Mutations in a nanobody designed against LAMTOR5

The starting design was a 121-residue nanobody modelled against loops and a neighbouring helix of the Ragulator complex protein LAMTOR5. All structures and changes in binding were computed predictions, and none was confirmed by measurement. Residues were numbered sequentially along each chain, not by an antibody scheme.

Target sequence: MEATLEQHLEDTMKNPSIVGVLCTDSQGLNLGCRGTLSDEHAGVISVLAQQAAKLTSDPTDIPVVCLESDNGNIMIQKHDGITVAVHKMA

Starting design: QVQLVESGGGSVQAGGSLRLSCAASGYTDSIFIVAWFRQAPGKGDERVAVINTRNGNTNYADSVKGRFTISQDNAKNTVYLQMNSLKPEDTALYYCASESEDDDGKSSINWGQGTQVTVSS

Predicted starting complex, target first:
Amino acid sequence: MEATLEQHLEDTMKNPSIVGVLCTDSQGLNLGCRGTLSDEHAGVISVLAQQAAKLTSDPTDIPVVCLESDNGNIMIQKHDGITVAVHKMA
Amino acid sequence: QVQLVESGGGSVQAGGSLRLSCAASGYTDSIFIVAWFRQAPGKGDERVAVINTRNGNTNYADSVKGRFTISQDNAKNTVYLQMNSLKPEDTALYYCASESEDDDGKSSINWGQGTQVTVSS
Repeated sequence: MEATLEQHLEDTMKNPSIVGVLCTDSQGLNLGCRGTLSDEHAGVISVLAQQAAKLTSDPTDIPVVCLESDNGNIMIQKHDGITVAVHKMA
Repeated sequence: QVQLVESGGGSVQAGGSLRLSCAASGYTDSIFIVAWFRQAPGKGDERVAVINTRNGNTNYADSVKGRFTISQDNAKNTVYLQMNSLKPEDTALYYCASESEDDDGKSSINWGQGTQVTVSS
């Protein structure tokens, strides 16, 4: 699992505009990260995804949290107990 | 489409400097991101620097911060990588990539062929 996840993180970072990626579990444990997103971001990202999910009543309607700032966009989505955050340079 | 051609690679002693160029041709107005990647023997690809060519924002890998600088000359459709304080571990094939967005909002990625950098101790 972690070896396959590590390859997925590496493949994601091959996109020129992606400057950071992080995966966390439902407990906020950092499963892997690259670039601008690091271990200290895992808890906050997990909490954001969990709280955003409360805004929908349909469990198949999984929201994407988009944080726009001067440093680009961070997009966060929870899927099957795994939360993925991607930082795209803008 | 977009074509990317790298130049400036070569051999240099540790502590030395090189400047790489990534010259773009074709539909260059669609380009908004240019990045430098490197591939060292036995390692995966690493993105070392990126620039948004429309606003000038940059980002660097931790391994090169303070030593490498990415810059652009939009009049020449060229992006540069200034590499200072080179170390043997910087030895790699360096290649650039661009991301373009067409009028329909579709993104595409274009890759250069690469230029070899060898840093001897």

Binder residues I33, A35, F37 and I109 surrounded target P16, while binder F37, D45 and W111 met target K14, D45 through a salt bridge. Binder E99 hydrogen-bonded to target S17, and binder R47 to the backbone of target I18. In CDR2, V50 and N59 lay against target M89 and V19, respectively, and N52 and N55 bonded to the backbone of target A90. Each trial was made on, and compared with, the best design so far, called the working design.

In trial 1, N52I with S98N was predicted to loosen binding. Binder N52 had bonded to the target A90 backbone, which an isoleucine side chain cannot do, whereas binder S98 had only grazed target P16. The variant could not be placed reliably, so its contacts were unknown.

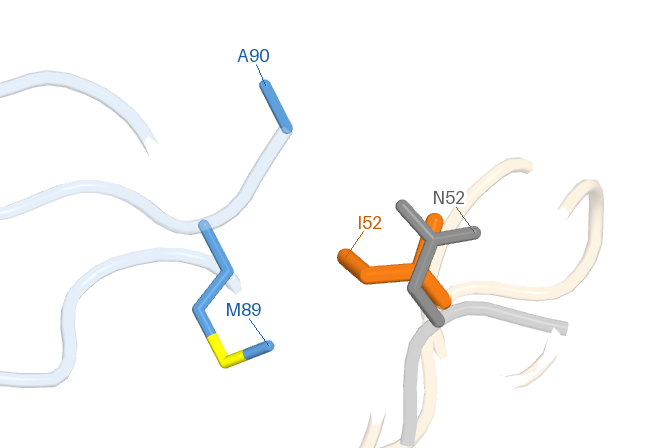
N52I near target M89 and A90, with the old side chain gray, the new one orange and target residues blue. Each close-up shows one of several predicted models, with close polar atoms joined by dashes; the text goes by what most predictions agree on, which may be fewer bonds.

Trial 2 introduced N59E and A97L, and the computed outcome was a decline. Binder N59 had rested on target V19, and binder A97 had skimmed target P16. No dependable complex emerged; either charge beside a nonpolar residue or added bulk may have been responsible.

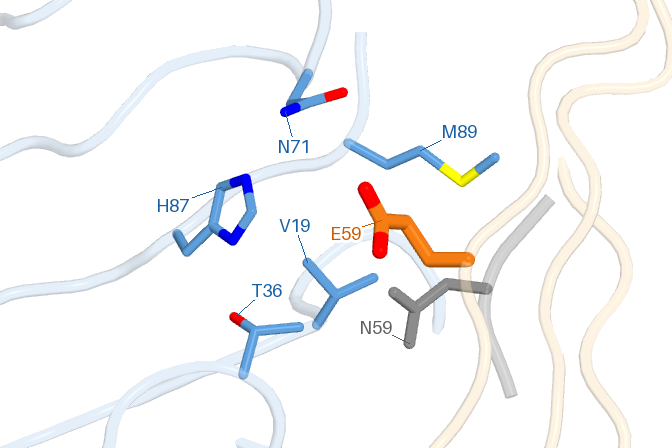
N59E with target V19, T36, N71, H87 and M89.

In trial 3, I51V with S98N appeared inconsequential for predicted binding. The two positions stayed in marginal contact with target M89 and P16, respectively, although binder F37 lost its packing on that proline. Tolerance of S98N here pointed to N52I as the likelier cause in trial 1.

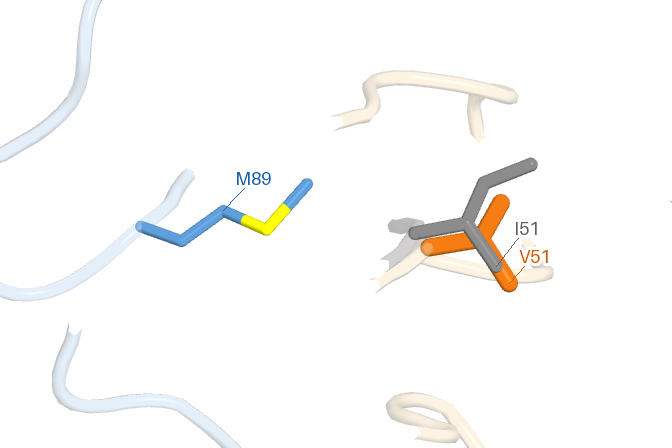
I51V beside target M89.

The V50Q and S98D variant of trial 4 was expected to bind more weakly. Binder V50 had lain against target M89, and binder S98 at the edge of target P16. The new arrangement was uncertain, but a longer side chain or a charge near the proline may have fitted poorly.

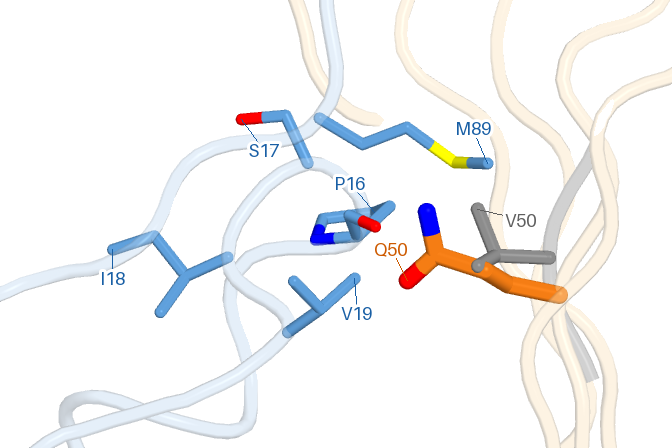
V50Q with target P16, S17, I18, V19 and M89.

Trial 5 assessed A35D with N57G, which underperformed the working design in the prediction. Binder A35 had sat against target P16, while binder N57 had brushed target D70, M89 and A90. Burying an aspartate against proline was a plausible cost, though no trustworthy model showed it.

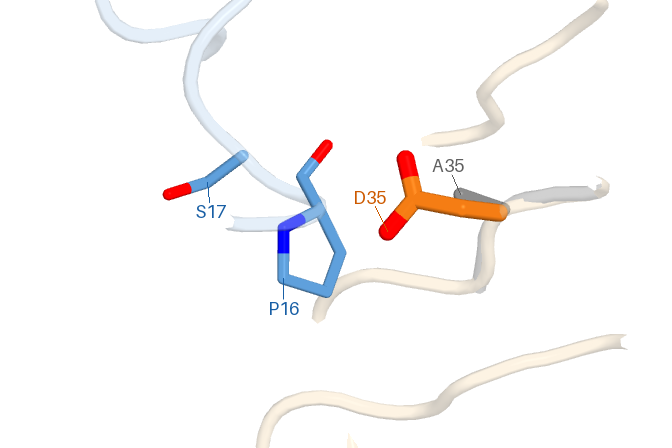
A35D laid onto the earlier design's pose, with target P16 and S17.

In trial 6, N52W with I109W was predicted to leave the nanobody less able to bind. Large indole rings replaced a hydrogen-bond partner of target A90 and a side chain resting on target N15 and P16. Either might have crowded the interface, whose geometry was left unresolved.

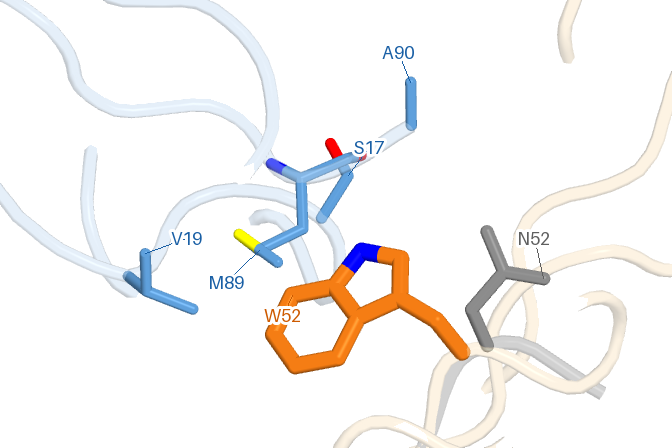
N52W with target S17, V19, M89 and A90.

With N52F alone, in trial 7, modelled binding was looser. No clear binding mode emerged, but phenylalanine cannot supply the side-chain hydrogen bond to target A90. All three variants with hydrophobic replacements had fared worse, suggesting that this position suited a small polar residue.

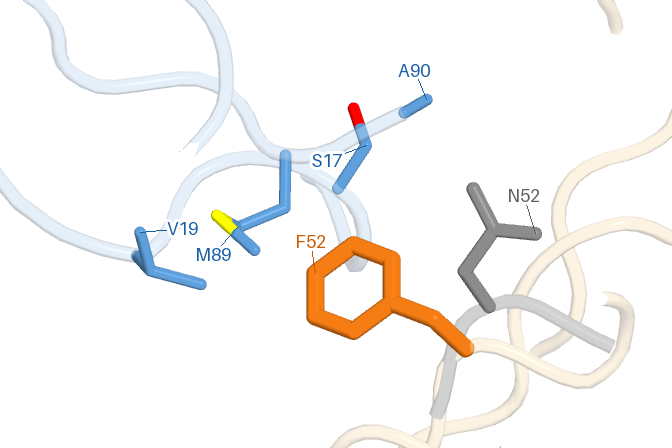
N52F with target S17, V19, M89 and A90.

Trial 8 brought in A35Y and N59T, and predicted binding declined. The original residues had contacted target P16 and V19, respectively, and their replacements could not be located with confidence. Together with trial 5, this hinted at a tight, nonpolar space around binder position 35, although neither trial isolated it.

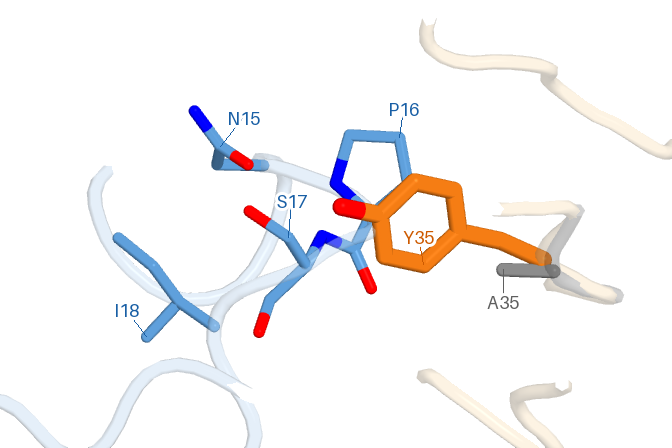
A35Y laid onto the earlier design's pose, with target N15, P16, S17 and I18.

In trial 9, I33Y with V34I appeared beneficial to computed binding. In CDR1, I33 had touched target P16 and S17; Y33 lay against target S17, K88 and M89 and hydrogen-bonded to the M89 backbone. Tyrosine plausibly suited this site by offering a broad ring with a polar tip. Binder position 34 made no persistent target contact before or after. Binder V50 and E99 gained packing on target P16, while binder F37 lost it. Both mutations entered the working design.

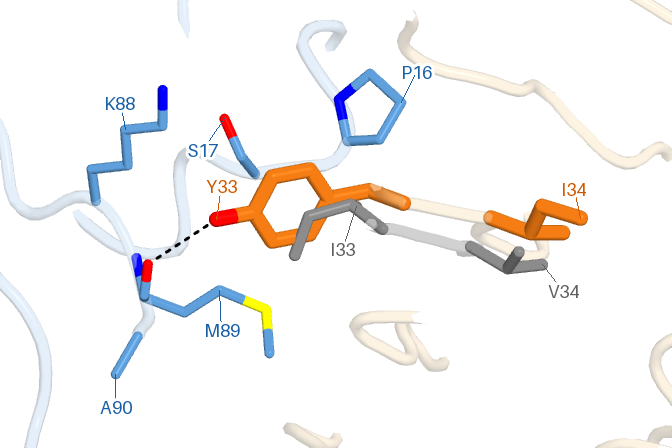
I33Y and V34I with target P16, S17, K88, M89 and A90.

The N57Y and A97V variant of trial 10 was expected to bind far more weakly. Binder N57 by then lay against target A90 and bonded to its backbone, while binder A97 scarcely reached target P16. Loss of that bond or crowding could have contributed, but no reliable structure distinguished them.

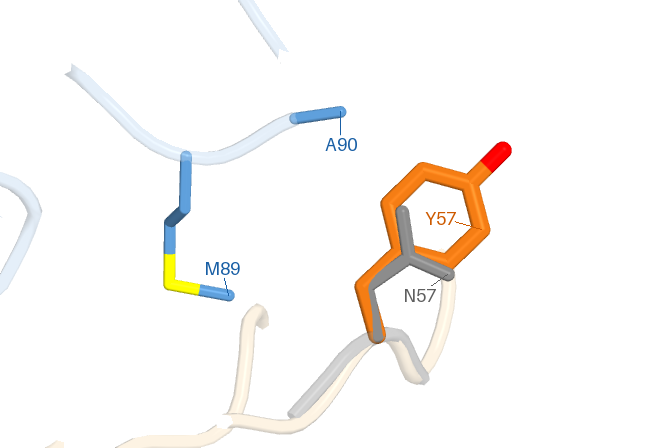
N57Y laid onto the earlier design's pose, with target M89 and A90.

Trial 11 assessed Y33T, which fell far short of the working design in predicted binding. Its placement was uncertain, but threonine, despite its hydroxyl, was probably too short to span target S17, K88 and M89 or reach the M89 backbone.

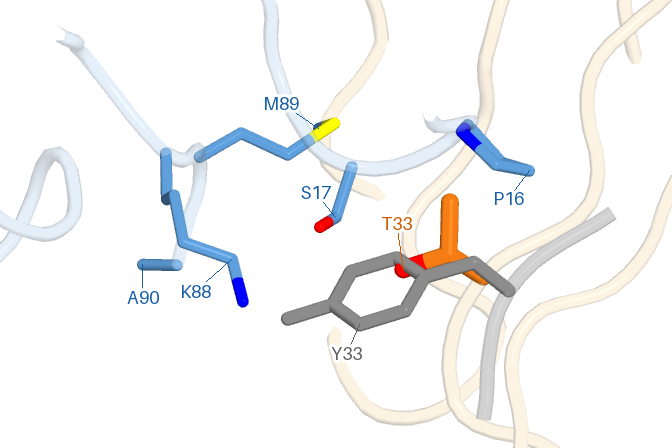
Y33T with target P16, S17, K88, M89 and A90.

In trial 12, Y33V with S107P was predicted to reduce the ability to bind. Binder V33 touched target P16 and S17 but gave up K88 and M89, including the hydrogen bond, and binder V50 lost its packing on target P16. Binder position 107 had no lasting target contact in either form, making the tyrosine's removal the likelier cause.

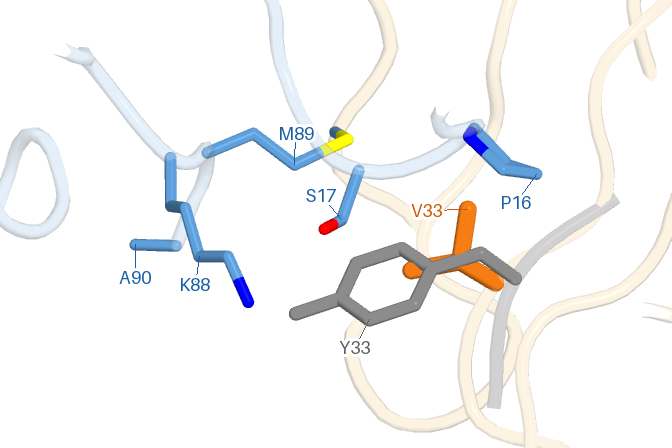
Y33V with target P16, S17, K88, M89 and A90.

With V50T and N55T, in trial 13, modelled binding was tighter. Binder T50 preserved valine's contacts with target P16 and M89 and added a hydrogen bond to the P16 backbone. Binder position 55 only grazed target A90 before and after, so the new bond was the more plausible explanation, though it was not isolated. Both mutations were carried forward.

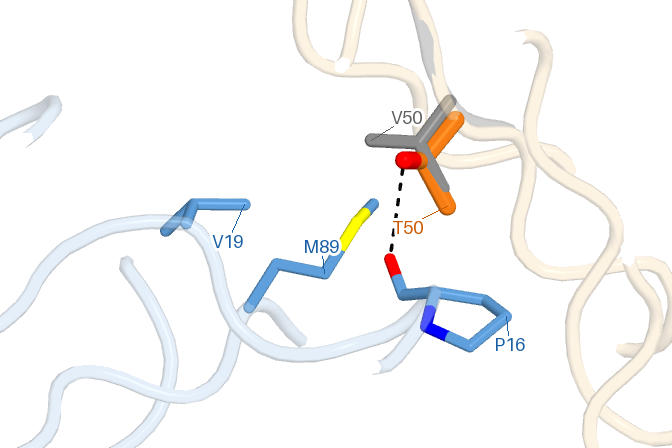
V50T with target P16, V19 and M89.

Trial 14 introduced T50S, with essentially no change in computed binding. Serine lost the packing on target P16 but kept the backbone bond and the contact with target M89, suggesting that the hydroxyl mattered more than the methyl group. The working design retained T50.

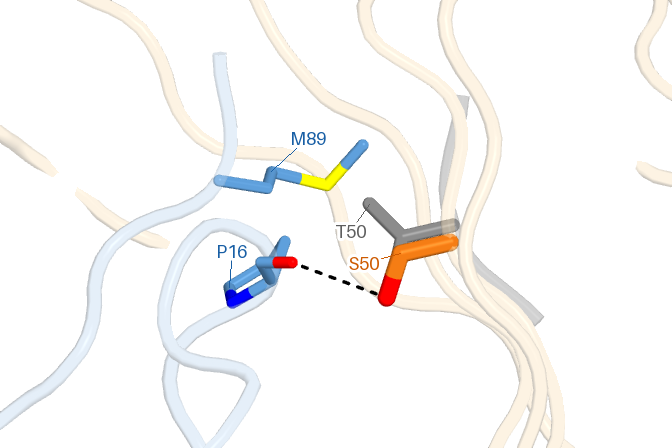
T50S with target P16 and M89.

In trial 15, Y33R appeared highly detrimental to predicted binding. No convincing complex was obtained. Arginine had length but lacked the aromatic ring that had lain across target S17, K88 and M89, and its charge may have been unwelcome near the lysine.

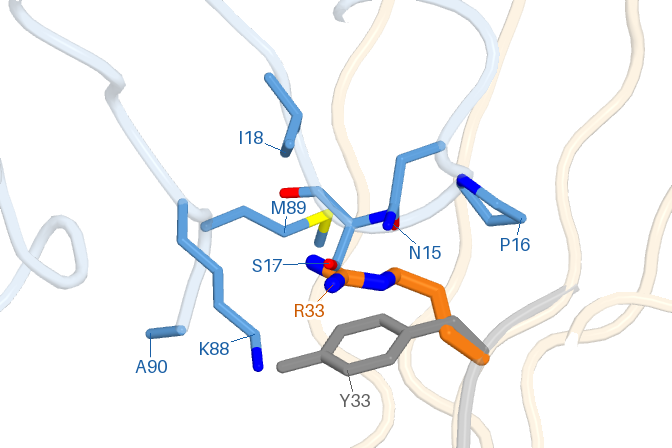
Y33R laid onto the earlier design's pose, with target residues including P16, S17, K88 and M89.

The N57R variant of trial 16 was expected to bind about as tightly as the working design. Arginine stayed against target A90 but bonded to the backbone of target D70 instead, and binder Y33 lost its packing on target K88. One hydrogen bond may have compensated for the other. Binder N57 was kept.

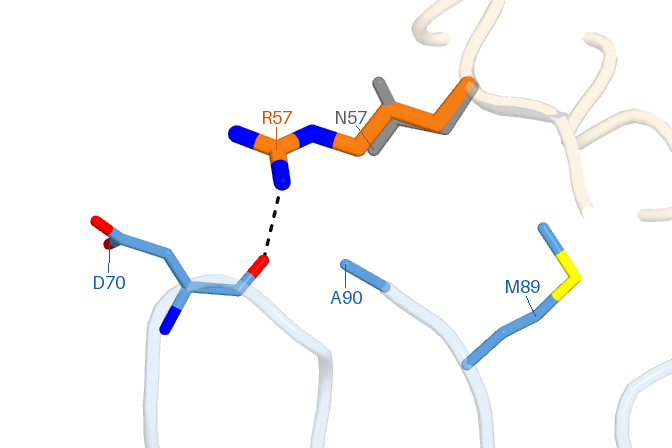
N57R with target D70, M89 and A90.

Trial 17 assessed T50N, which outperformed the working design in the prediction. Asparagine maintained the bond to the target P16 backbone and the contact with target M89, while trading packing on P16 for target V19. Its amide presumably reached farther than either hydroxyl side chain while still satisfying the backbone. The mutation was adopted.

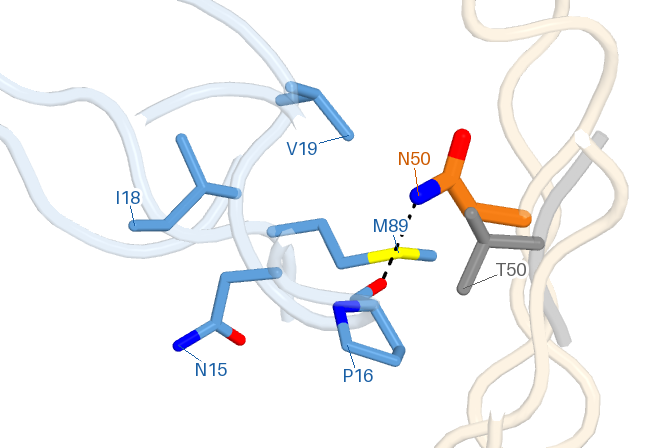
T50N with target N15, P16, I18, V19 and M89.

In trial 18, N50V was predicted to leave the nanobody much less able to bind. Valine rested on target P16 and M89 but lost the backbone bond and target V19. A regained bond from binder R47 to the target I18 backbone evidently did not compensate, supporting a polar residue at binder position 50.

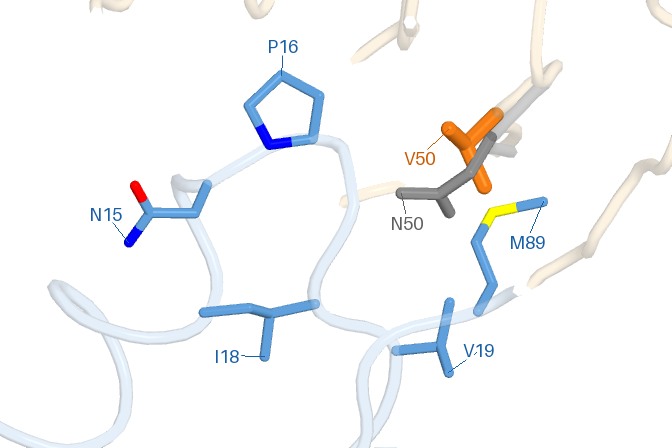
N50V with target N15, P16, I18, V19 and M89.

With Y33V alone, in trial 19, modelled binding was far looser. Valine kept contact with target P16 and S17 but neither packed against nor bonded to target M89. Binder F37, N50 and N52 also lost packing on target M13, V19 and A90, respectively, suggesting that tyrosine helped seat the wider interface.

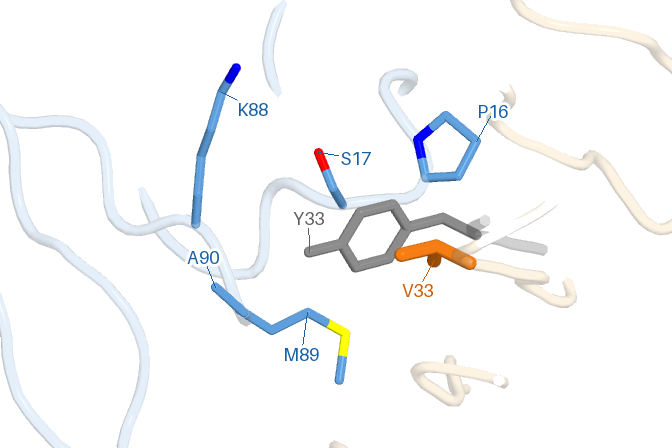
Y33V with target P16, S17, K88, M89 and A90.

The best design overall came from trial 17 and differed from the start by I33Y, V34I, V50N and N55T. It was predicted to bind far better than the starting design, with a confidently modelled interface.

Final design: QVQLVESGGGSVQAGGSLRLSCAASGYTDSIFYIAWFRQAPGKGDERVANINTRTGNTNYADSVKGRFTISQDNAKNTVYLQMNSLKPEDTALYYCASESEDDDGKSSINWGQGTQVTVSS

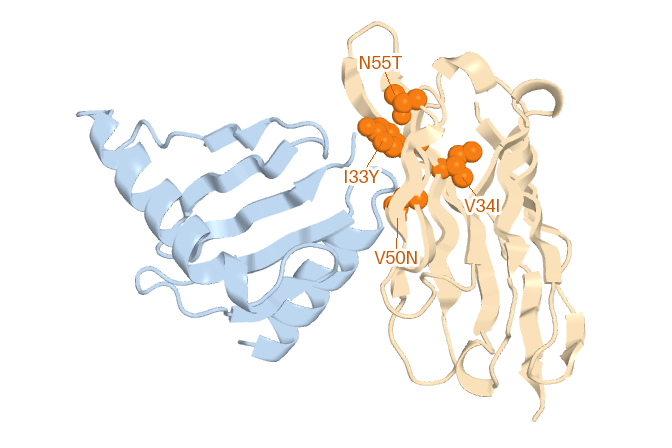
The final complex, with the target pale blue, the binder pale orange and side chains that differ from the start as orange spheres.

Overall, the predictions favored a binder that combined packing around target P16, V19 and M89 with hydrogen bonds to the target's loop backbone. The clearest preferences were tyrosine at binder position 33, reaching target M89, and a compact hydrogen-bond donor at position 50, bonding to target P16, where asparagine surpassed threonine and serine. Binder N52 and N57 held target A90, with arginine tolerated at 57. Binder A35, E99 and I109 flanked target P16, binder F37, D45 and W111 covered target K14, and binder R47 and N59 met target V19, although none of these was mutated alone. The predictions disfavored short or positively charged side chains at binder position 33, valine at 50 and hydrophobic residues at 52. On the weaker evidence of paired mutations, they also argued against glutamine at 50, tyrosine at 57, and added bulk or charge close to target P16.